User: What chemical problem does this site pose for an antibody?

Expert: The target, a type II secretion system F family protein from Enterobacteriaceae, presents helices and a loop where hydrophobic side chains lie among charged ones. A binder has to cover the nonpolar surface without stranding those charges. All structures and outcomes here are computed predictions, not assay measurements.

User: These are the sequences, numbered sequentially along each chain.

Target: HRFHAMLLRVALIGPLICAINSARYLRTLSILQSSGVPLLDGMNLSTESLNNLEIRQRLANAAENVRQGNSIHLSLEQTAIFPPKLLYMGA

Starting Fv: VH: QVQLQQSGAELVKPGASVKLSCTPSGFDSGKLILQWVKQRPEQGLEWIGRILLLLGLTKYDPKFQGKATITADTSSNTAYLQLSSLTSEDTAVYYCASTPIDRKKRPAMDYWGQGTTVTVSS VL: DIEMTQSPSSLGVSVGEKVTMSCKSSQNLYDGYYKKNYLAWYQQKPGQSPKLLIYWASSRYSGVPDRFTGTGSGTDFTLTISSVKAEDLAVYYCQQDYSSTPTFGAGTKLELK

This is the structural model for those sequences.
Amino acid sequence: HRFHAMLLRVALIGPLICAINSARYLRTLSILQSSGVPLLDGMNLSTESLNNLEIRQRLANAAENVRQGNSIHLSLEQTAIFPPKLLYMGA
Amino acid sequence: QVQLQQSGAELVKPGASVKLSCTPSGFDSGKLILQWVKQRPEQGLEWIGRILLLLGLTKYDPKFQGKATITADTSSNTAYLQLSSLTSEDTAVYYCASTPIDRKKRPAMDYWGQGTTVTVSS
Amino acid sequence: DIEMTQSPSSLGVSVGEKVTMSCKSSQNLYDGYYKKNYLAWYQQKPGQSPKLLIYWASSRYSGVPDRFTGTGSGTDFTLTISSVKAEDLAVYYCQQDYSSTPTFGAGTKLELK
Repeated sequence: HRFHAMLLRVALIGPLICAINSARYLRTLSILQSSGVPLLDGMNLSTESLNNLEIRQRLANAAENVRQGNSIHLSLEQTAIFPPKLLYMGA
Repeated sequence: QVQLQQSGAELVKPGASVKLSCTPSGFDSGKLILQWVKQRPEQGLEWIGRILLLLGLTKYDPKFQGKATITADTSSNTAYLQLSSLTSEDTAVYYCASTPIDRKKRPAMDYWGQGTTVTVSS
Repeated sequence: DIEMTQSPSSLGVSVGEKVTMSCKSSQNLYDGYYKKNYLAWYQQKPGQSPKLLIYWASSRYSGVPDRFTGTGSGTDFTLTISSVKAEDLAVYYCQQDYSSTPTFGAGTKLELK
């Protein structure tokens, strides 16, 4: 059953995909921030470095929330792709 | 002295490819965004794309995807614009322009190269 | 894409006149985080590369004379030259840098009457 197989993939592979992408995103963002890249540009560039389309969409939404004046920490937390510990360490 | 030096004029035939270069000097080379802009004779400015030299990341205007390829050589700090399958519509002056990566700098194109004229003729 | 509409397309002036030209964007260029309008103005004289005049809608770039003033916010922007000099005869382009794909207006050509 296609739906059931999709749920299995989320349960087994989803957390791994999120972990890999979140680590890459935060590492790239950290490099860009330390080099003086404006925050929103850094978020968009860090998103561009990822291949997963769903994760890219969630991070694009987070960047738009930051653009509208919301905090980066809350905006990233709302994507539900980062472990809480990683967000505290990456901040 | 801050400068963007571009390669010389090109006269090429339809269907060929050409590779233009842009070399910054007087900059902190790891902290630049290099952008390419097209200007057809007697026409306005069109943004083609850019490359972030620090990471090699590119972004293109959709109109130029498949036509233009932007690359860089970090050892020589030179960016390249390759144009493929040339037609008469590609006859233009091509500028490179810089935007500093520094967070406190404005996001505008503050330095421009001298431009490279590409003429596509049969 | 964000469309940039400049008007007029050309403008005839005498030296010493005050000149105003318009740039309108299809989307709001105001960034709530940086509290800036991401709009730039460029000057291009015949046979030369463009030169940056104004960034963030109203900030003059280094070396740009006081007679150049950028105003406006959101979707409506204006470049004003308070007293035109002969060396100001050029094409003026506005450009949005709000989106990841910058776009330019078609330009306003400033000519001597």

Each trial edits the template, the best design so far. What does VH p.Ile101Met in CDR-H3 do?

Expert: It ranks about the same and is not kept. Met101 rests against target Val37, whereas the starting design has no reliable pose to compare it with.

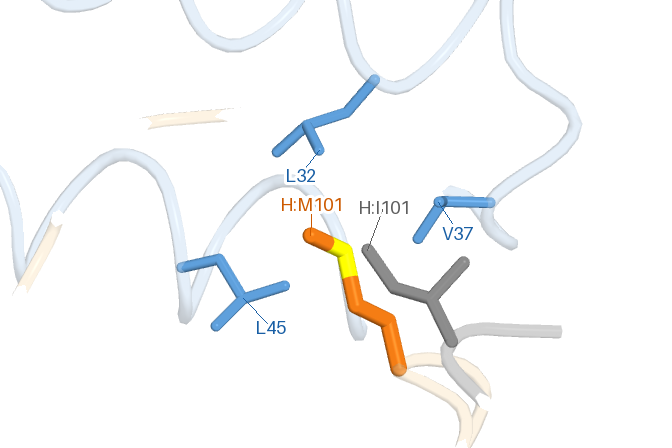
VH p.Ile101Met near target Leu32, Val37 and Leu45, with the old binder overlaid on the new pose, the old side chain gray, the new orange and target residues blue. Here and below, any dashes link polar atoms that lie close in one sampled model; the text goes by what most predictions agree on, which may be fewer bonds.

User: What about VH p.Leu54Tyr and p.Lys59Asp in CDR-H2, with p.Arg103Gln in CDR-H3?

Expert: The combination ranks worse and is dropped. Neither design can be placed confidently, so contacts cannot explain the difference.

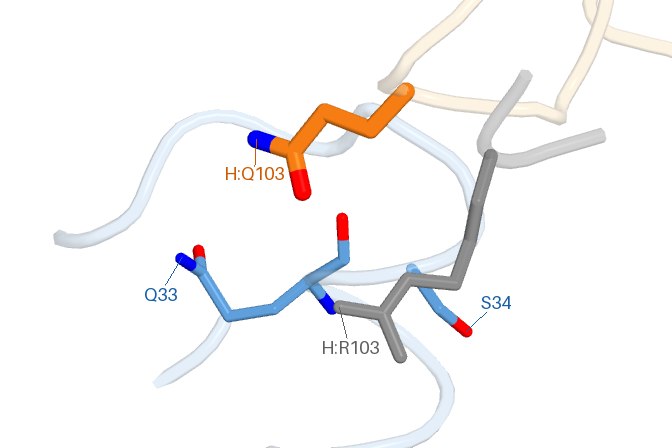
VH p.Arg103Gln near target Gln33 and Ser34, with the old binder overlaid on the new pose.

User: And VH p.Leu52Val and p.Asp102Asn, with VL p.Ser100Leu in CDR-L3?

Expert: These come out ahead in the prediction, and all three enter the template. A defined pose emerges: VL Leu100 packs against target Leu45, which VH Val52 grazes. VH Asn102 lies against target Gly36 and Pro38 and hydrogen-bonds to the Gly36 backbone. Added nonpolar contact and a neutral amide plausibly suit this surface, though no edit earns the credit alone.

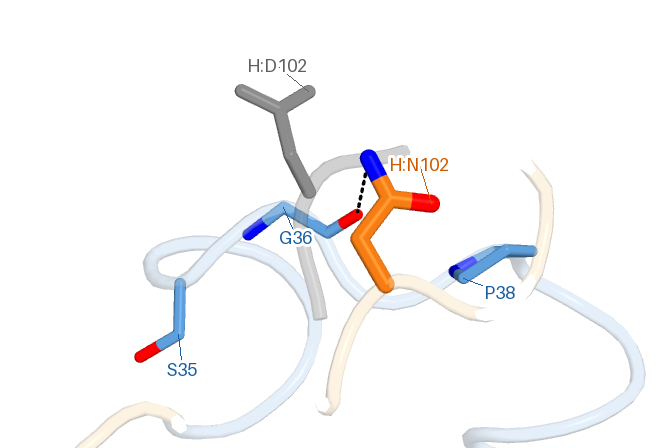
VH p.Asp102Asn beside target Ser35, Gly36 and Pro38.

User: How do VH p.Leu57Gly and p.Thr58Asp in CDR-H2 fare?

Expert: They bring a large predicted loss, so the template stands. VH Leu57 covers target Leu45 and Glu48, and VH Thr58 brushes Glu48; the variant has no dependable pose. Glycine removes that cover while aspartate puts one acid near another, and either could be responsible.

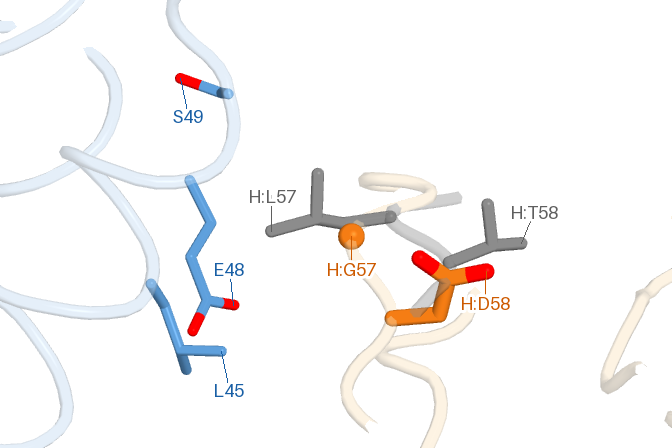
VH p.Leu57Gly and p.Thr58Asp near target Leu45, Glu48 and Ser49.

User: What happens with VL p.Gly32Ser in CDR-L1?

Expert: The ranking hardly moves, and the edit is left out. Serine, like glycine, only skims target Arg67, while neighboring VL Asp31 stops packing against that arginine.

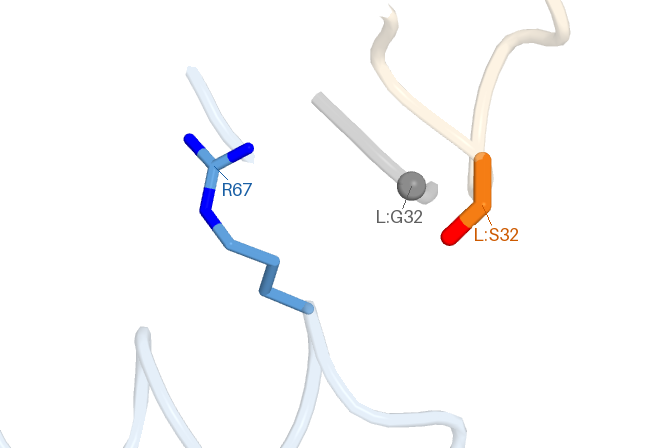
VL p.Gly32Ser beside target Arg67.

User: And VH p.Arg103Ser?

Expert: It is predicted to be harmless, but is not adopted. VH Arg103 packs and forms a salt bridge with target Asp41, whereas serine makes no lasting contact. VH Arg106 takes over the bridge, which may compensate. VH Asn102 loses its hydrogen bond, and VH Lys104 and VL Asp31 lose packing, without evident cost.

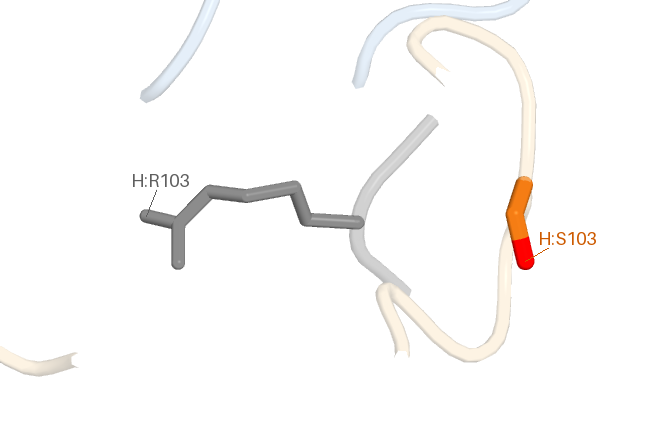
VH p.Arg103Ser, with the old binder overlaid on the new pose and no target residue close enough to draw.

User: What does VH p.Lys104Met in CDR-H3 do?

Expert: It ranks better and joins the template. Both side chains lie against target Pro38, but methionine does so without a charge, which may suit the nonpolar ring. VH Val52 also settles onto target Leu45, although VH Asn102 loses its hydrogen bond to target Gly36.

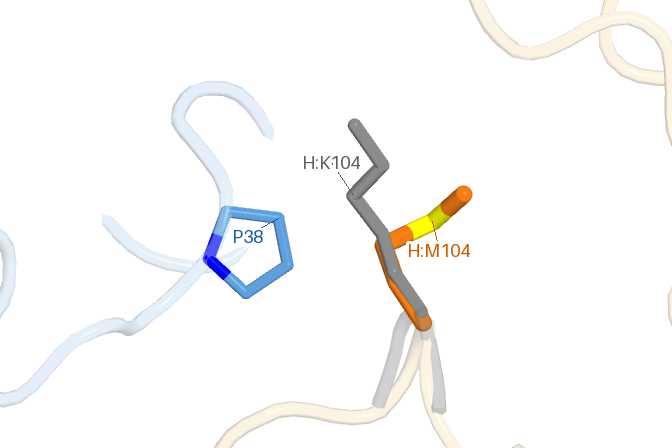
VH p.Lys104Met beside target Pro38.

User: How about VH p.Lys31Thr in CDR-H1?

Expert: It is inferior by the score, so lysine stays. VH Lys31 packs against target Ser35, which the shorter, branched threonine scarcely touches. Lysine's flexible chain probably fits there better.

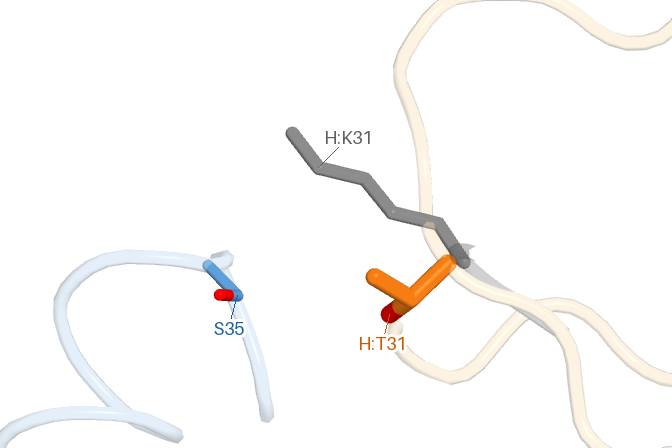
VH p.Lys31Thr beside target Ser35.

User: And VH p.Ile101Gly with VL p.Tyr98Lys in CDR-L3?

Expert: The pair comes out far behind and is discarded. In the template, VH Ile101 packs against target Val37, while VL Tyr98 packs and hydrogen-bonds with target Arg67. The variant's placement is uncertain. Losing hydrophobic bulk could explain this, as could setting lysine beside arginine.

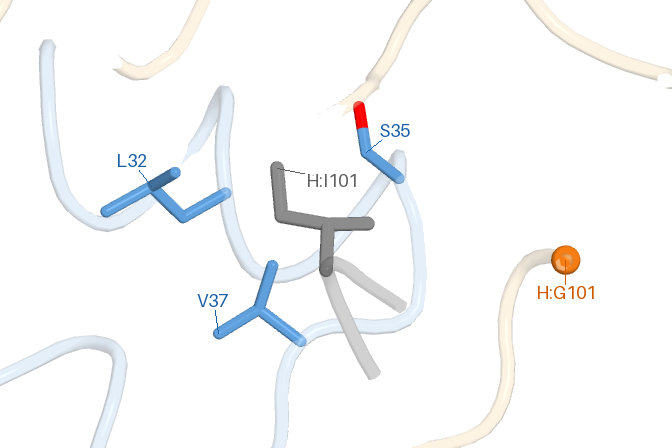
VH p.Ile101Gly near target Leu32, Ser35 and Val37, with the variant overlaid on the template's pose.

User: What about VH p.Lys31Arg with VH p.Thr99Asn in CDR-H3?

Expert: This is a predicted loss, and neither is kept. Arginine makes only glancing contact with target Ser35, so length and charge alone apparently do not reproduce lysine's fit. Neither residue at VH 99 holds a target contact, but VH Val52 loses its packing on target Leu45. Either edit could contribute.

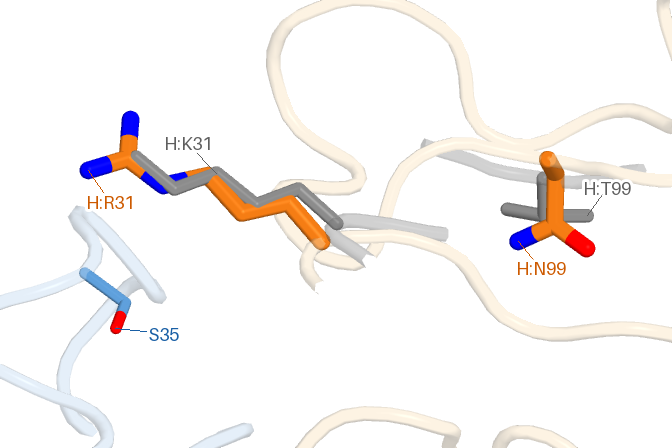
VH p.Lys31Arg and p.Thr99Asn, with target Ser35.

User: How does VL p.Gly32Ser fare alongside VL p.Lys36Glu, also in CDR-L1?

Expert: Together they are superior by the score, and both are carried forward. Neither position had a steady contact; now VL Ser32 hydrogen-bonds to the backbone of target Arg67, while VL Glu36 still makes none. Target Asp41 gains side-chain and backbone hydrogen bonds with VL Tyr34, and its salt bridge passes from VH Arg103 to VH Arg106. VH Asn102 and Met104 loosen from target Pro38. Serine alone was neutral on an earlier template, so the charge reversal may help indirectly, but it is never tested alone.

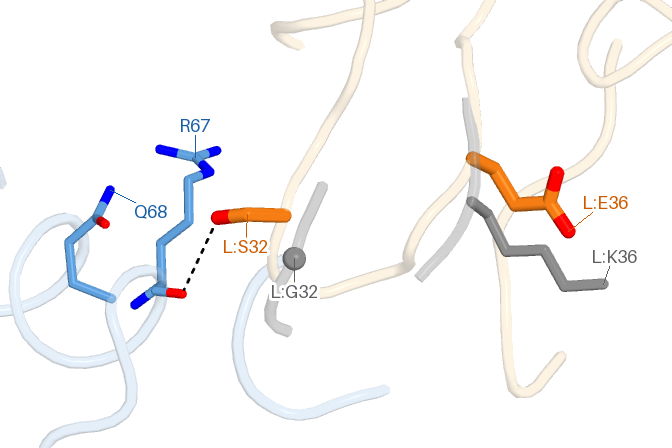
VL p.Gly32Ser and p.Lys36Glu, with target Arg67 and Gln68.

User: And VH p.Leu54Tyr and p.Met104Trp, with VL p.Asp31Gln?

Expert: They rank far worse, leaving the template unchanged, and no clear pose survives. In the template, VH Leu54 grazes target Leu32, Ser35 and Val37, and VH Met104 grazes target Pro38, so larger rings might crowd these spots. Glutamine also lacks the charge for VL Asp31's salt bridge with target Arg67.

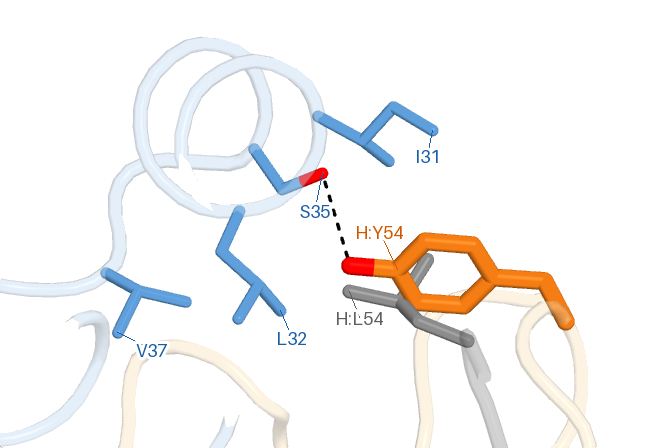
VH p.Leu54Tyr near target Ile31, Leu32, Ser35 and Val37.

User: What about VH p.Thr58Glu and p.Ile101Arg, with VL p.Ser32Glu?

Expert: These are predicted to be very harmful and are dropped. The pose becomes unreliable. Possible causes are an acid near target Glu48, a charge replacing the packing on target Val37, and a bulkier residue disturbing VL Ser32's bond to the target Arg67 backbone.

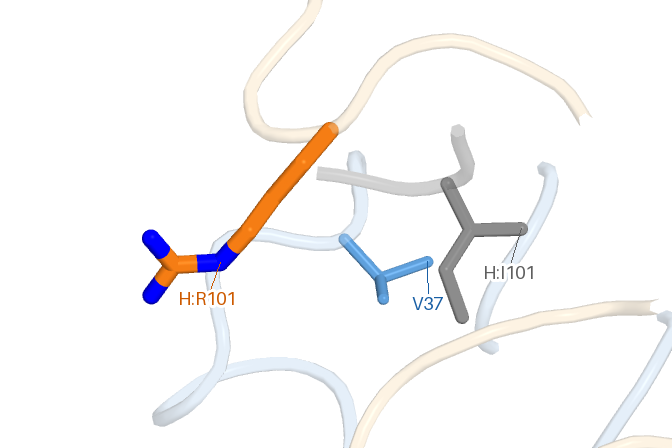
VH p.Ile101Arg near target Val37, with the variant overlaid on the template's pose.

User: And VH p.Arg103Tyr and p.Arg106Lys, with VL p.Tyr34Trp in CDR-L1?

Expert: The variant falls far behind and is not retained. It has no trustworthy pose. In the template, VH Arg103 only brushes target Gly36 and Pro38, VH Arg106 pairs with target Asp41, and VL Tyr34 fits against target Pro38, Leu40 and Asp41. Tryptophan may be too large, or lysine may pair less well; the effects cannot be separated.

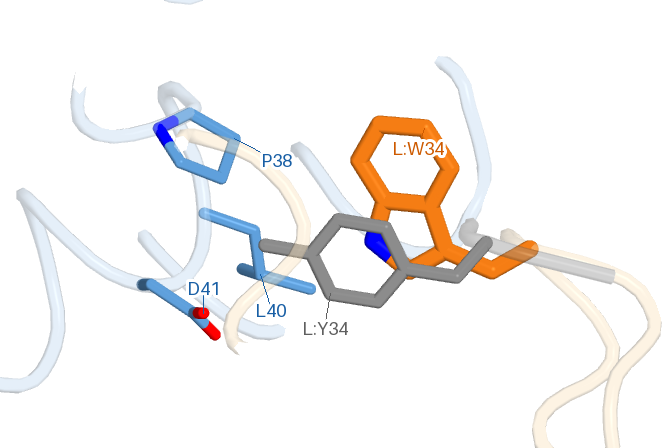
VL p.Tyr34Trp near target Pro38, Leu40 and Asp41, with the variant overlaid on the template's pose.

User: What do VL p.Tyr33Phe and p.Tyr34Phe do?

Expert: They rank about level with the template, which stays. VL Phe33 preserves the packing on target Leu40, Val66 and Arg67, and VL Phe34 preserves that on target Pro38, Leu40 and Asp41. The hydrogen bonds to Asp41 vanish, suggesting that the rings matter more than the hydroxyls.

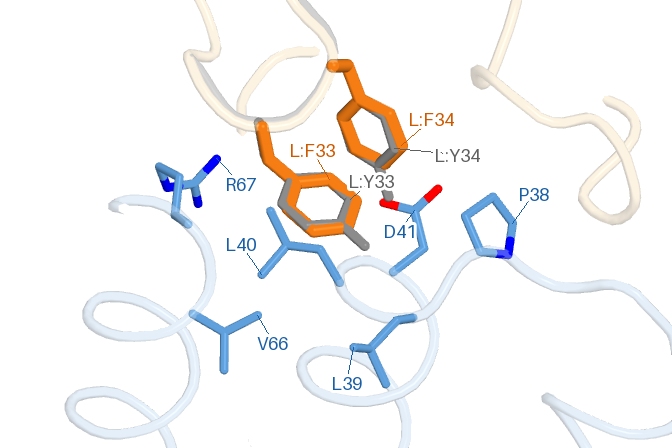
VL p.Tyr33Phe and p.Tyr34Phe among target Pro38, Leu39, Leu40, Asp41, Val66 and Arg67.

User: Which design is best overall?

Expert: The one carrying VH p.Leu52Val, p.Asp102Asn and p.Lys104Met with VL p.Gly32Ser, p.Lys36Glu and p.Ser100Leu. It ranks far better than the start, with a moderately confident predicted interface.

Final Fv: VH: QVQLQQSGAELVKPGASVKLSCTPSGFDSGKLILQWVKQRPEQGLEWIGRIVLLLGLTKYDPKFQGKATITADTSSNTAYLQLSSLTSEDTAVYYCASTPINRMKRPAMDYWGQGTTVTVSS VL: DIEMTQSPSSLGVSVGEKVTMSCKSSQNLYDSYYKENYLAWYQQKPGQSPKLLIYWASSRYSGVPDRFTGTGSGTDFTLTISSVKAEDLAVYYCQQDYSLTPTFGAGTKLELK

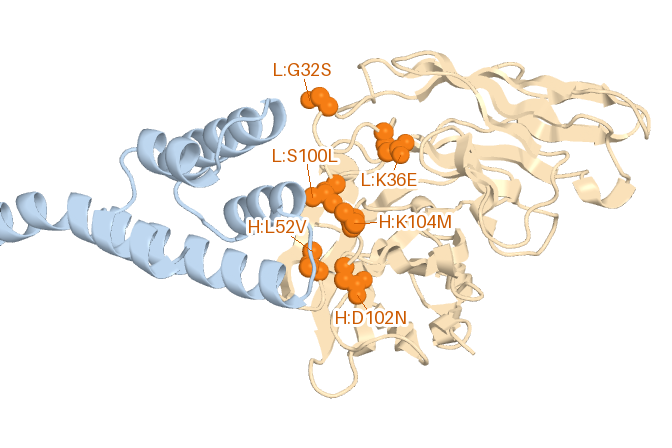
The final complex, with the target pale blue, the binder pale orange and side chains differing from the start as orange spheres.

User: What does this target want from a binder?

Expert: The predictions favor nonpolar cover: VH Val52, VH Leu57 and VL Leu100 on target Leu45, VH Leu55 on target Thr28 and Leu32, and VH Ile101 on target Val37. Tyrosine or phenylalanine at VL 33 and 34 covers target Leu40 and its neighbors. Opposite charges pair VH Arg50 with target Glu48, VH Arg106 with target Asp41, and VL Asp31 with target Arg67, whose backbone accommodates the small, polar VL Ser32. Lysine is preferred at VH 31, and methionine over lysine at VH 104.

The predictions argue against glycine at VH 57 or 101, acids at VH 58, added positive charge at VH 101 or VL 98, and larger rings at VH 54, VH 104 or VL 34. Those cautions come from combined edits, so each is tentative.